# Antibody mutations against Mediator subunit 31

The target is Mediator of RNA polymerase II transcription subunit 31 from Apansporoblastina.

Target sequence: MSGSRFERELEFVQLLCNPEYLRWLAHEGYFESEEFRSYLRYLEYWRRPEYSRFLSYPQCLAILERLNNGNVNDIMNNESLFSALGEQQYFIWLNKHREDWNKQ

Starting antibody Fv, numbered sequentially along each chain: VH: QVQLQQSGPEVVKPGASVKMSCKASGYEFFLYFMHWVRQKPGQGLDWIGYIAPLFDKTDYDEKFKGKATLTSDTSTSTAYMELSSLRSEDTAVYYCARALGGLRSKYILAYWGQGTLVTVSS VL: DIVMTQSPDSLAVSLGERVTMNCKSSQSLYSSTRGKNLLAWYQQKPGQSPKLLIYWASTRESGVPDRFSGSGSGTDFTLTISSVQAEDVAVYYCQQALKGPTFGGGTKLEIK

This is the structural model for those sequences.
Amino acid sequence: MSGSRFERELEFVQLLCNPEYLRWLAHEGYFESEEFRSYLRYLEYWRRPEYSRFLSYPQCLAILERLNNGNVNDIMNNESLFSALGEQQYFIWLNKHREDWNKQ
Amino acid sequence: QVQLQQSGPEVVKPGASVKMSCKASGYEFFLYFMHWVRQKPGQGLDWIGYIAPLFDKTDYDEKFKGKATLTSDTSTSTAYMELSSLRSEDTAVYYCARALGGLRSKYILAYWGQGTLVTVSS
Amino acid sequence: DIVMTQSPDSLAVSLGERVTMNCKSSQSLYSSTRGKNLLAWYQQKPGQSPKLLIYWASTRESGVPDRFSGSGSGTDFTLTISSVQAEDVAVYYCQQALKGPTFGGGTKLEIK
């Protein structure tokens, strides 16, 4: 695995804690794509100790489990799940991705 | 704001290859499909292919398979296209274009670069 | 390949006139899973890059003036400019987005 791939997947797996990002994925049909669902299952390797030690937001693994084993719509509508993720860190991520979605 | 800045014009001889760049800013580069489109002088638009950095995946129109190679570098937010075995018929403006969104809108070309002119002459 | 056919090849109109131009696809562009006709329209002004005007047959892109509208379904689509302005001089392209994109040949709009 190249260092670029590792860093990209590290960033992506942790973005799963961002509800605005999850909504965008749903809106764009990603959860209806078997290719994307296979990619999410592949990202379960971040659960191994040699990878999970690099996670700044290990709660992303709980989101990943629910995406892989639960009903996606239940996750999208679960506001209490996202309130537990730490709002300060969530706002840092939200502001980064807001530049991509709404930059004026 | 979304911006796509393409590399400058190229003048090359028949048989050469050229690699051009499309540097992206104003959005999360790895989440979006990047397309390439050819426009020959005085003619319409031909889709070449896309690269999807998130999935490390490319797709090409059949007539460009073996001719165009699409790559990207997420660390610099830059997409690349290499054209090989150039002929005079390949003289054209080549655009990069970012998709409107993700999978449902991957073929809607919302933001375009300024184009790179490639001139193939002896 | 889905063939996209535009007509007419060119138009010359006076300022303020209503303009329509047509786009026909060789197969239906309706997607039942998305509930949309997967057609886009682009404007290319002289010396400029194409600019997205309309997607999903009738949705205006942000910043596109209200005088531009798209309609149609299945295989037959129309771009309408309700009152042509001087800045509308361009070539207009339709494009199917159902699979690997293909473009129409364009309709050139001029002011006489």
């Amino acid at each position: 695995m190249s260092g670029s791939r590792f860093e990209r997947e590290l960033e992506f797996v942790q973005l799963l804690c961002n509800p605005e990002y999850l909504r965008w994925l749903a809106h764009e049909g990603y959860f209806e794509s078997e290719e994307f669902r296979s990619y999410l299952r592949y990202l379960e390797y971040w659960r191994r100790p040699e990878y999970s030690r690099f996670l700044s937001y290990p709660q992303c693994l709980a989101i990943l489990e629910r995406l892989n084993n639960g009903n996606v719509n239940d996750i999208m509508n679960n506001e209490s799940l996202f309130s537990a993720l730490g709002e300060q860190q969530y706002f840092i991520w939200l502001n980064k991705h807001r530049e991509d979605w709404n930059k004026q | 704001q979304v911006q796509l800045q393409q590399s400058g014009p190229e003048v090359v001889k028949p048989g050469a290859s050229v690699k051009m760049s499309c540097k992206a800013s104003g959005y999360e580069f790895f989440l979006y499909f990047m397309h390439w489109v050819r426009q020959k002088p005085g003619q319409g638009l031909d889709w070449i292919g896309y690269i999807a950095p998130l999935f490390d995946k490319t797709d090409y129109d059949e007539k460009f398979k073996g001719k165009a190679t699409l790559t990207s570098d997420t660390s610099t937010s830059t997409a690349y296209m290499e054209l090989s075995s150039l002929r005079s018929e390949d003289t054209a403006v080549y655009y990069c274009a970012r998709a409107l969104g993700g999978l449902r809108s991957k073929y809607i070309l919302a933001y375009w670069g300024q184009g790179t002119l490639v001139t193939v002459s002896s | 390949d889905i063939v996209m056919t535009q007509s007419p090849d060119s138009l010359a109109v006076s300022l303020g006139e209503r303009v329509t131009m047509n786009c026909k696809s060789s197969q239906s562009l309706y997607s039942s899973t998305r509930g949309k006709n997967l057609l886009a329209w682009y404007q290319q002004k002289p010396g400029q890059s194409p600019k997205l005007l309309i997607y999903w047959a009738s949705t205006r892109e942000s910043g596109v003036p209200d005088r531009f509208s798209g309609s149609g379904s299945g295989t037959d689509f129309t771009l309408t400019i309700s009152s042509v302005q001087a800045e509308d001089v361009a070539v207009y392209y339709c494009q199917q987005a159902l699979k690997g994109p293909t473009f129409g040949g364009g309709t050139k709009l001029e002011i006489k």

All structures and outcomes are computed rather than measured, reflecting how a structure prediction model rates each variant's interface.

## Heavy-chain Glu28→Tyr/Phe30→Asn/Gly102→Trp

Problem. How does adding two aromatic side chains while removing another affect the starting design?

Solution. The variant scores far below the start, which remains the working design. Originally, heavy-chain Phe30 rests against target Arg8, Glu11 and Phe12, and the heavy-chain Gly102 backbone hydrogen-bonds to target Glu28. Lost packing or crowding could be responsible, but the variant cannot be placed reliably enough to tell.

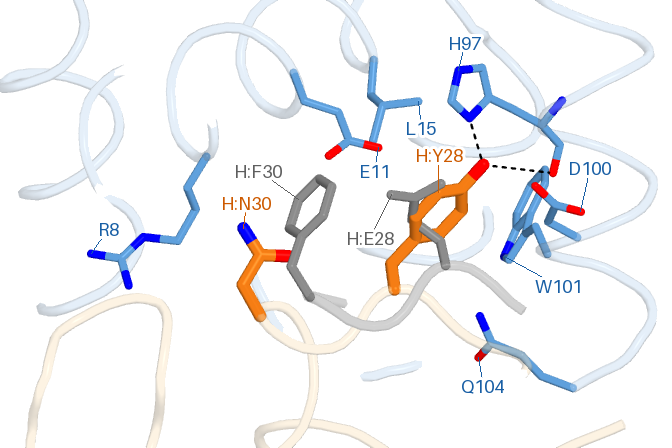
Heavy-chain Glu28→Tyr/Phe30→Asn near target Arg8, Glu11 and Leu15, with old side chains gray, new ones orange and target residues blue. Throughout, dashed lines are the polar contacts of just the one model drawn; the text goes by what most predictions agree on, which may be fewer bonds.

## Heavy-chain Phe55→Met/Ser105→Arg

Problem. What follows from a flexible side chain in CDR-H2 and a positive charge in CDR-H3?

Solution. A much stronger binder is expected, and this becomes the working design. Heavy-chain Met55 keeps phenylalanine's contact with target Phe36 and trades target Tyr30 for Glu35 and Tyr39. Heavy-chain Arg105 replaces serine's hydrogen bonding to target Glu28 with a salt bridge, while heavy-chain Asp56 pairs with target Arg8. Either mutation could drive the gain.

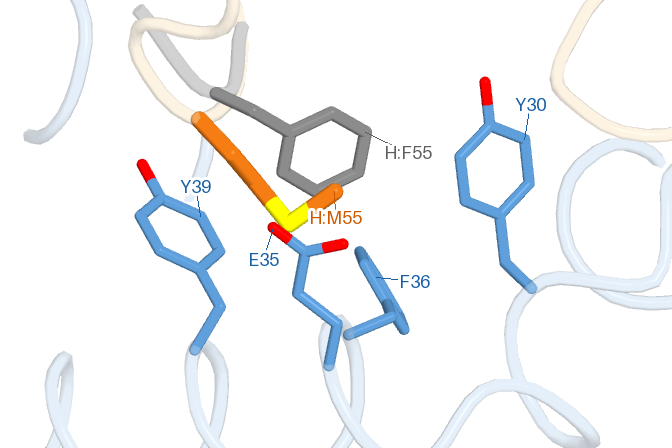
Heavy-chain Phe55→Met among target Tyr30, Glu35, Phe36 and Tyr39.

## Heavy-chain Glu28→Tyr/Phe30→Met/Leu103→Phe

Problem. How do rings at 28 and 103 fare alongside methionine at 30?

Solution. The variant scores above the working design and replaces it. Heavy-chain Tyr28 turns a likely charge repulsion with target Glu11 into a hydrogen bond and lies against target Leu15 and Tyr21. Heavy-chain Phe103 extends leucine's packing beyond target Tyr30 to Gly29, Ser33 and Phe36, while heavy-chain Met30 still covers target Glu11 and Phe12. These contacts apparently outweigh the salt bridges lost by heavy-chain Asp56 and Lys57.

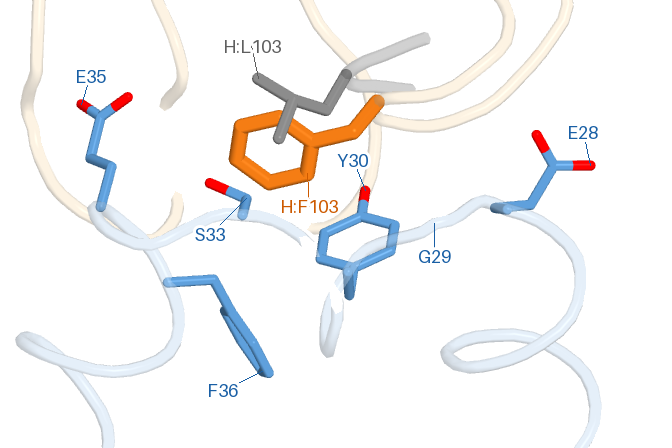
Heavy-chain Leu103→Phe beside target Gly29, Tyr30, Ser33 and Phe36.

## Heavy-chain Tyr27→Gly/Tyr32→Glu

Problem. What happens when two CDR-H1 tyrosines are replaced?

Solution. Predicted binding weakens, so neither mutation is kept. Heavy-chain Glu32 still meets target Trp24, though a carboxylate probably suits that ring less well. Heavy-chain Tyr27 has no stable target contact to lose, but glycine there may loosen the loop.

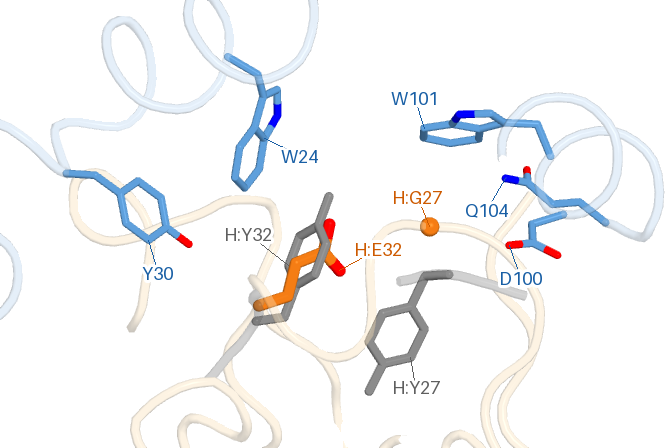
Heavy-chain Tyr27→Gly/Tyr32→Glu with target Trp24 and Gln104.

## Heavy-chain Met30→Gly/Lys57→Thr

Problem. How does the interface respond to trimming two long side chains?

Solution. This variant scores below the working design and is dropped. Heavy-chain Thr57 hydrogen-bonds to target Glu35, where lysine only packed, but heavy-chain Gly30 gives up target Glu11 and Phe12. Uncovering that patch plausibly costs more than the new bond returns.

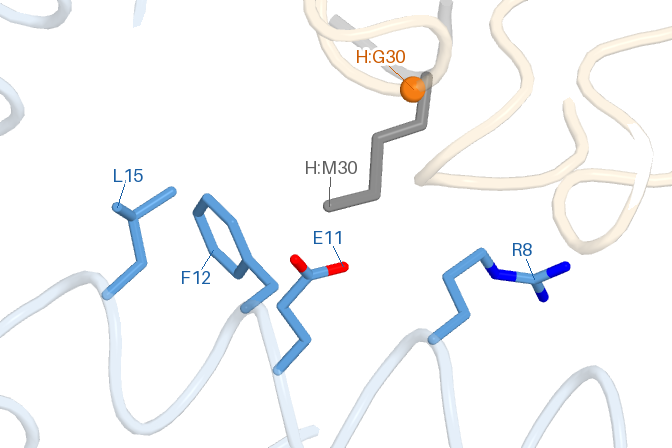
Heavy-chain Met30→Gly near target Arg8, Glu11 and Phe12.

## Heavy-chain Ala52→Leu/Lys57→Leu

Problem. What do two more leucines do in CDR-H2?

Solution. The variant is expected to be a stronger binder, and both mutations carry forward. Heavy-chain Leu52 just grazes target Tyr30, and heavy-chain Leu57 leans on target Glu35 as lysine did. Heavy-chain Asp56 regains its salt bridge with target Arg8. The direct contacts explain little, so the benefit may lie in how the loop settles.

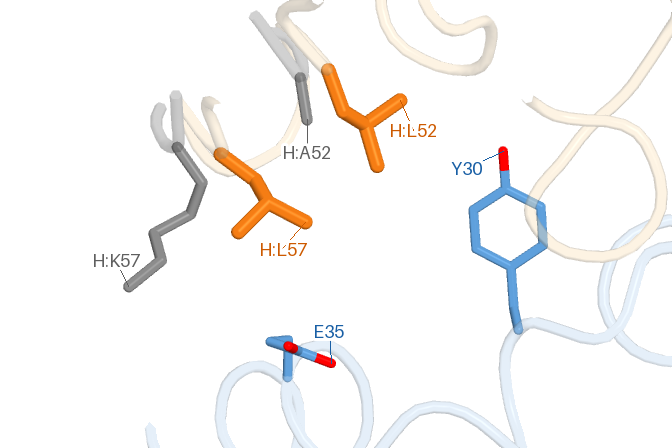
Heavy-chain Ala52→Leu/Lys57→Leu beside target Tyr30 and Glu35.

## Heavy-chain Leu31→Thr/Leu54→Ser

Problem. How do small hydroxyl side chains compare with leucines here?

Solution. They score far below the working design, which stands. Both positions keep their backbone hydrogen bonds, but heavy-chain Thr31 loses target Phe12, and heavy-chain Ser54 loses target Phe36 and Tyr39 as packing partners. Heavy-chain Pro53 and Asp56 also release target Arg8. This aromatic surface seems to need nonpolar bulk.

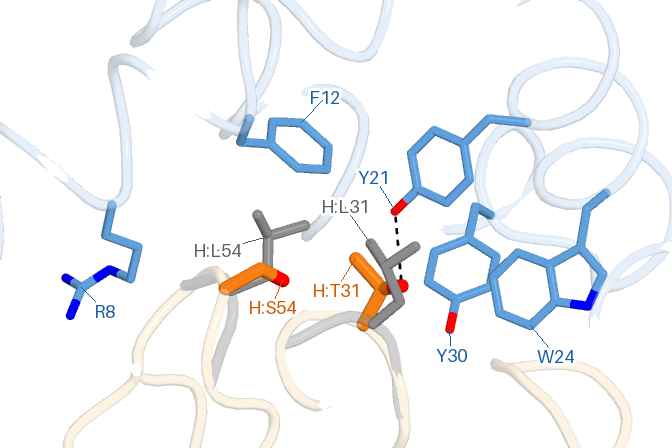
Heavy-chain Leu31→Thr/Leu54→Ser near target Phe12, Tyr21 and Trp24, with the old binder overlaid on the new pose.

## Heavy-chain Phe103→Lys/Arg104→His

Problem. What comes of shifting a positive charge one position along CDR-H3?

Solution. A weaker binder is expected, and the variant is set aside. Heavy-chain Lys103 lacks the ring's contacts with target Tyr30 and Phe36, and heavy-chain His104 offers target Glu32 a hydrogen bond instead of a salt bridge. Either loss could matter.

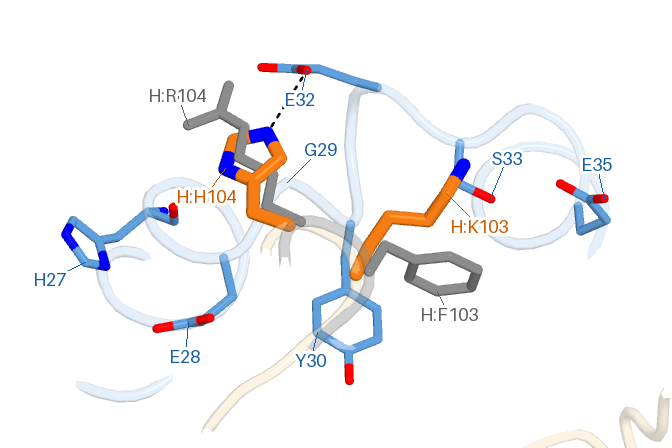
Overlay of heavy-chain Phe103→Lys/Arg104→His around target Gly29, Tyr30 and Glu32.

## Heavy-chain Tyr32→Asn/Leu54→Tyr/Asp56→Leu

Problem. How does moving a tyrosine between loops and removing an acid turn out?

Solution. The variant scores far below the working design and is discarded. Heavy-chain Asn32 leaves target Trp24 for a hydrogen bond with target Gln104, and heavy-chain Leu56 touches target Arg8 without pairing its charge. Heavy-chain Tyr54 keeps leucine's partners, so the contacts point toward the other mutations, although its bulk could also hurt.

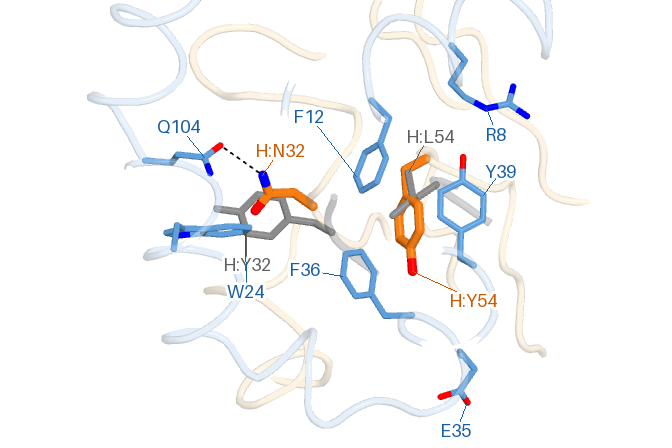
Heavy-chain Tyr32→Asn/Leu54→Tyr with target Phe12, Trp24, Tyr39 and Gln104.

## Heavy-chain Tyr28→Phe/Tyr32→Trp/Pro53→Glu

Problem. What results from two aromatic swaps and an added acid?

Solution. Binding is predicted to be weaker, leaving the working design unchanged. Heavy-chain Glu53 gains a salt bridge to target Arg8, and heavy-chain Trp32 retains target Trp24. However, heavy-chain Phe28 cannot hydrogen-bond to target Glu11, and heavy-chain Phe103 slips off target Phe36. Removing proline may also relax a useful loop shape.

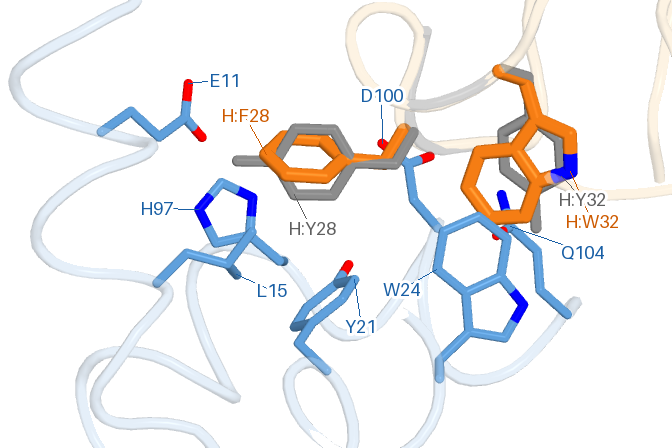
Overlay of heavy-chain Tyr28→Phe/Tyr32→Trp near target Glu11, Tyr21 and Trp24.

## Heavy-chain Met55→Val/Leu57→Tyr/Arg104→Asn

Problem. Where do shorter residues at 55 and 104, with a ring at 57, leave the design?

Solution. It is expected to be a much weaker binder, so nothing carries forward. Heavy-chain Val55 holds target Tyr39 but loses target Glu35 and Phe36. Heavy-chain Asn104 forfeits the salt bridge to target Glu32 and packing against target His27 and Gly29. Heavy-chain Tyr57 still meets target Glu35, making lost reach the likelier cause.

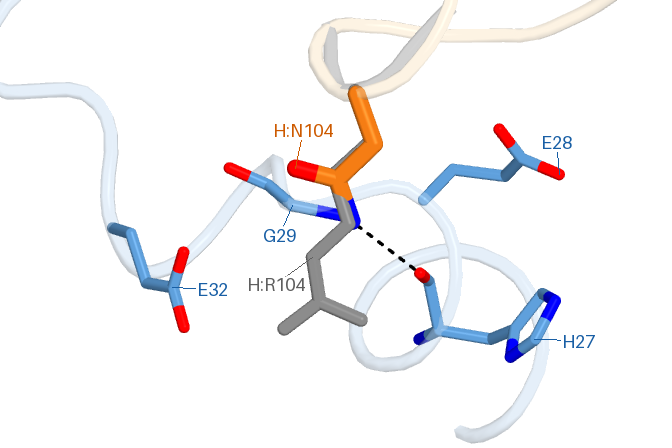
Overlay of heavy-chain Arg104→Asn beside target His27, Glu28, Gly29 and Glu32.

## Heavy-chain Tyr32→Phe/Met55→Ile/Arg105→Thr

Problem. How do two β-branched residues perform together with phenylalanine at 32?

Solution. The combination scores below the working design and is not adopted. Heavy-chain Phe32 preserves the contact with target Trp24. Heavy-chain Ile55, like valine, misses target Phe36, while heavy-chain Thr105 exchanges the salt bridge to target Glu28 for a hydrogen bond. Long side chains appear to suit 55 and 105.

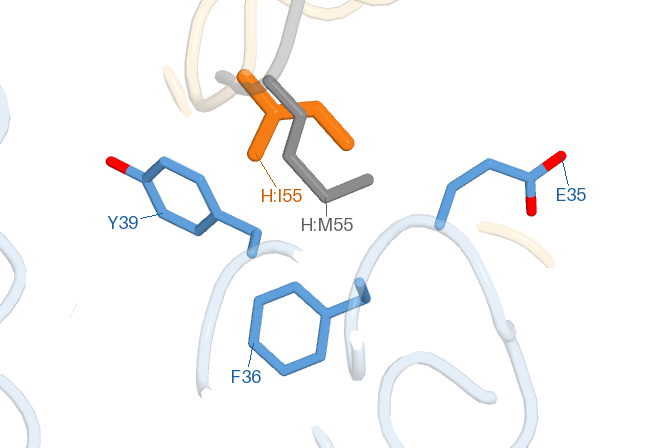
Heavy-chain Met55→Ile against target Glu35, Phe36 and Tyr39.

## Heavy-chain Tyr28→Val/Arg104→Thr/Arg105→Tyr

Problem. What if both arginines become neutral and position 28 shrinks?

Solution. Expected binding falls, and the working design stays. Heavy-chain Thr104 and Tyr105 both touch target Glu28, but the salt bridges to target Glu28 and Glu32 disappear. Heavy-chain Val28 only brushes target Tyr21 and no longer reaches target Glu11 or Leu15. Both loops may share the cost.

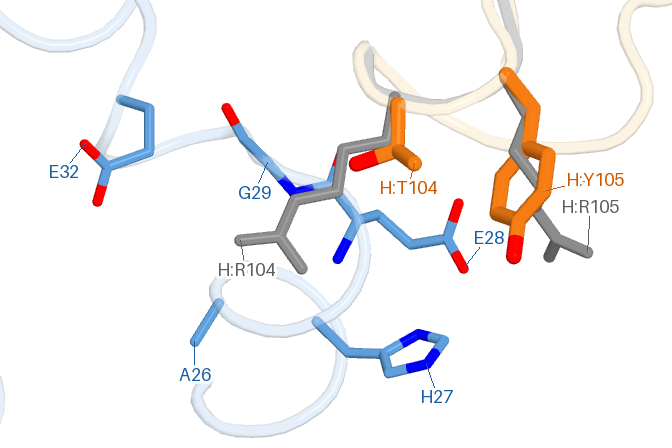
Heavy-chain Arg104→Thr/Arg105→Tyr near target His27, Glu28 and Glu32.

## Heavy-chain Tyr32→Ile/Gly102→His

Problem. What is the effect of removing a ring at 32 and adding one at 102?

Solution. The variant scores far below the working design and is rejected. Heavy-chain Ile32 loses target Trp24. Heavy-chain His102 contacts target Trp24, Glu28 and Tyr30, but glycine's backbone hydrogen bond to target Glu28 is gone, and heavy-chain Phe103 leaves target Phe36. The added side chain may displace the loop.

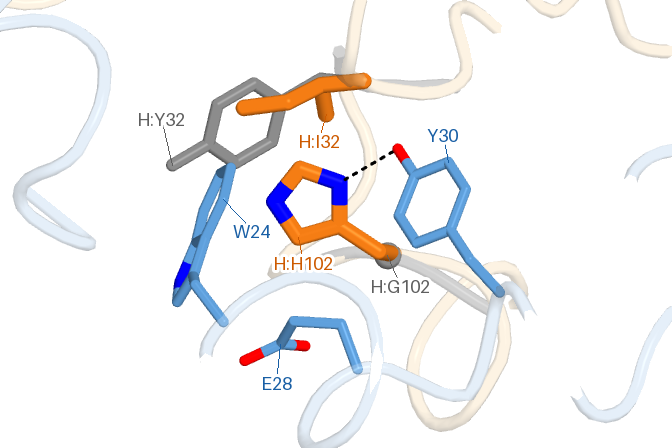
Overlay of heavy-chain Tyr32→Ile/Gly102→His around target Trp24, Glu28 and Tyr30.

## Heavy-chain Tyr32→Phe/Arg104→Phe

Problem. How does phenylalanine fare at both positions?

Solution. It scores about level with the working design, which is retained. Heavy-chain Phe32 keeps target Trp24. Heavy-chain Phe104 loses arginine's salt bridge but preserves the backbone bond to target Glu28 and spreads over target His27, Gly29 and Glu32. Coverage may therefore matter as much as charge at 104.

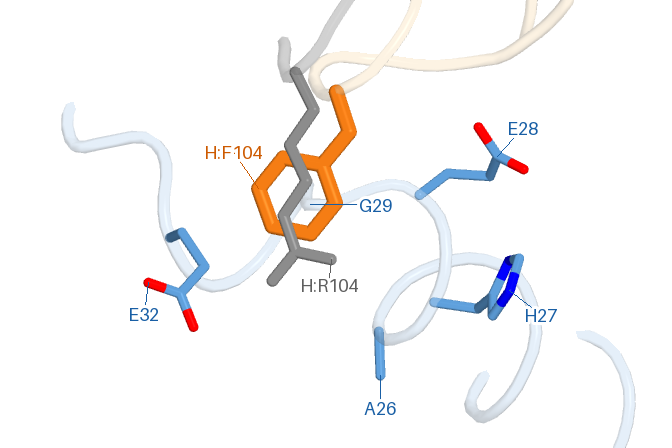
Heavy-chain Arg104→Phe beside target His27, Glu28, Gly29 and Glu32.

## Heavy-chain Tyr28→His/Leu31→Val

Problem. What do a smaller ring and a shorter aliphatic residue do in CDR-H1?

Solution. Predicted binding is essentially unchanged, and neither mutation is taken up. Heavy-chain His28 gives up target Glu11 and Leu15 but hydrogen-bonds to target Tyr21. Heavy-chain Val31 keeps target Trp24 while losing target Phe12 and Tyr21. This tolerance hints that the earlier Leu31→Thr/Leu54→Ser penalty owes more to position 54, or to polarity at 31.

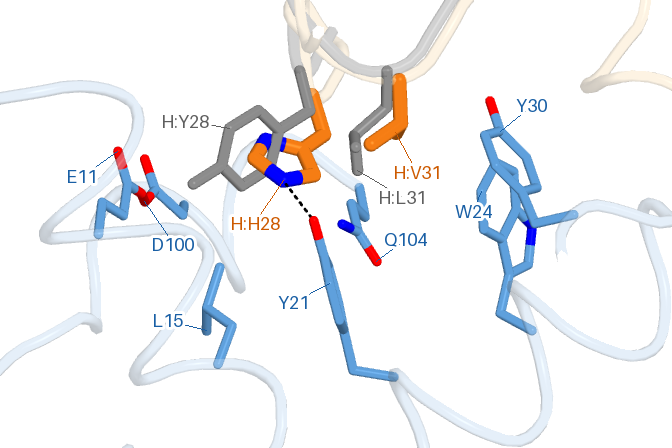
Heavy-chain Tyr28→His/Leu31→Val near target Glu11, Leu15, Tyr21 and Trp24.

## Heavy-chain Glu28→Tyr/Phe30→Met/Ala52→Leu/Phe55→Met/Lys57→Leu/Leu103→Phe/Ser105→Arg

These retained mutations make up the best design, with the light-chain sequence unchanged. It scores far above the start and has a confidently predicted interface.

Final sequence: VH: QVQLQQSGPEVVKPGASVKMSCKASGYYFMLYFMHWVRQKPGQGLDWIGYILPLMDLTDYDEKFKGKATLTSDTSTSTAYMELSSLRSEDTAVYYCARALGGFRRKYILAYWGQGTLVTVSS VL: DIVMTQSPDSLAVSLGERVTMNCKSSQSLYSSTRGKNLLAWYQQKPGQSPKLLIYWASTRESGVPDRFSGSGSGTDFTLTISSVQAEDVAVYYCQQALKGPTFGGGTKLEIK

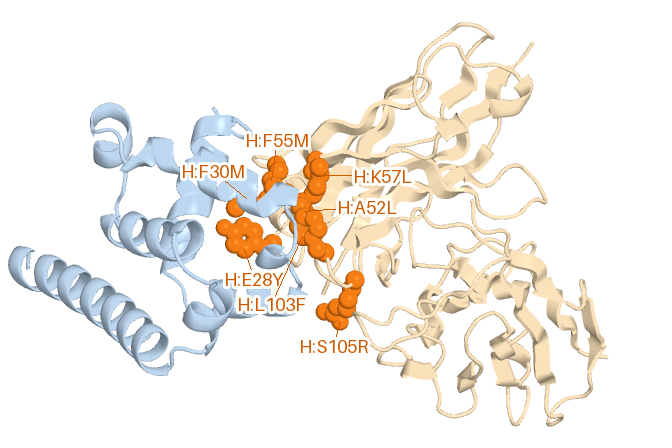
The final complex, with the target pale blue, the binder pale orange and side chains that differ from the start as orange spheres.

The predictions favor nonpolar cover over the target's aromatic residues. Heavy-chain Leu54, Met55 and Phe103 converge on target Phe36, hydrophobic residues at heavy-chain 30 and 31 cover target Phe12 and Trp24, and a tyrosine or phenylalanine at heavy-chain 32 also meets target Trp24. A hydrogen-bonding ring appears preferable to an acid at heavy-chain 28, and leucines at 52 and 57 help as a pair.

Around this patch, they favor heavy-chain Asp56 opposite target Arg8, heavy-chain Arg105 opposite target Glu28, and a large residue such as arginine or phenylalanine at heavy-chain 104. They disfavor heavy-chain variants with bulk at 102, β-branching at 55, small or polar residues at 30 and 54, or no ring at 32 or 103. Because every variant combines mutations, each single-position preference remains an inference.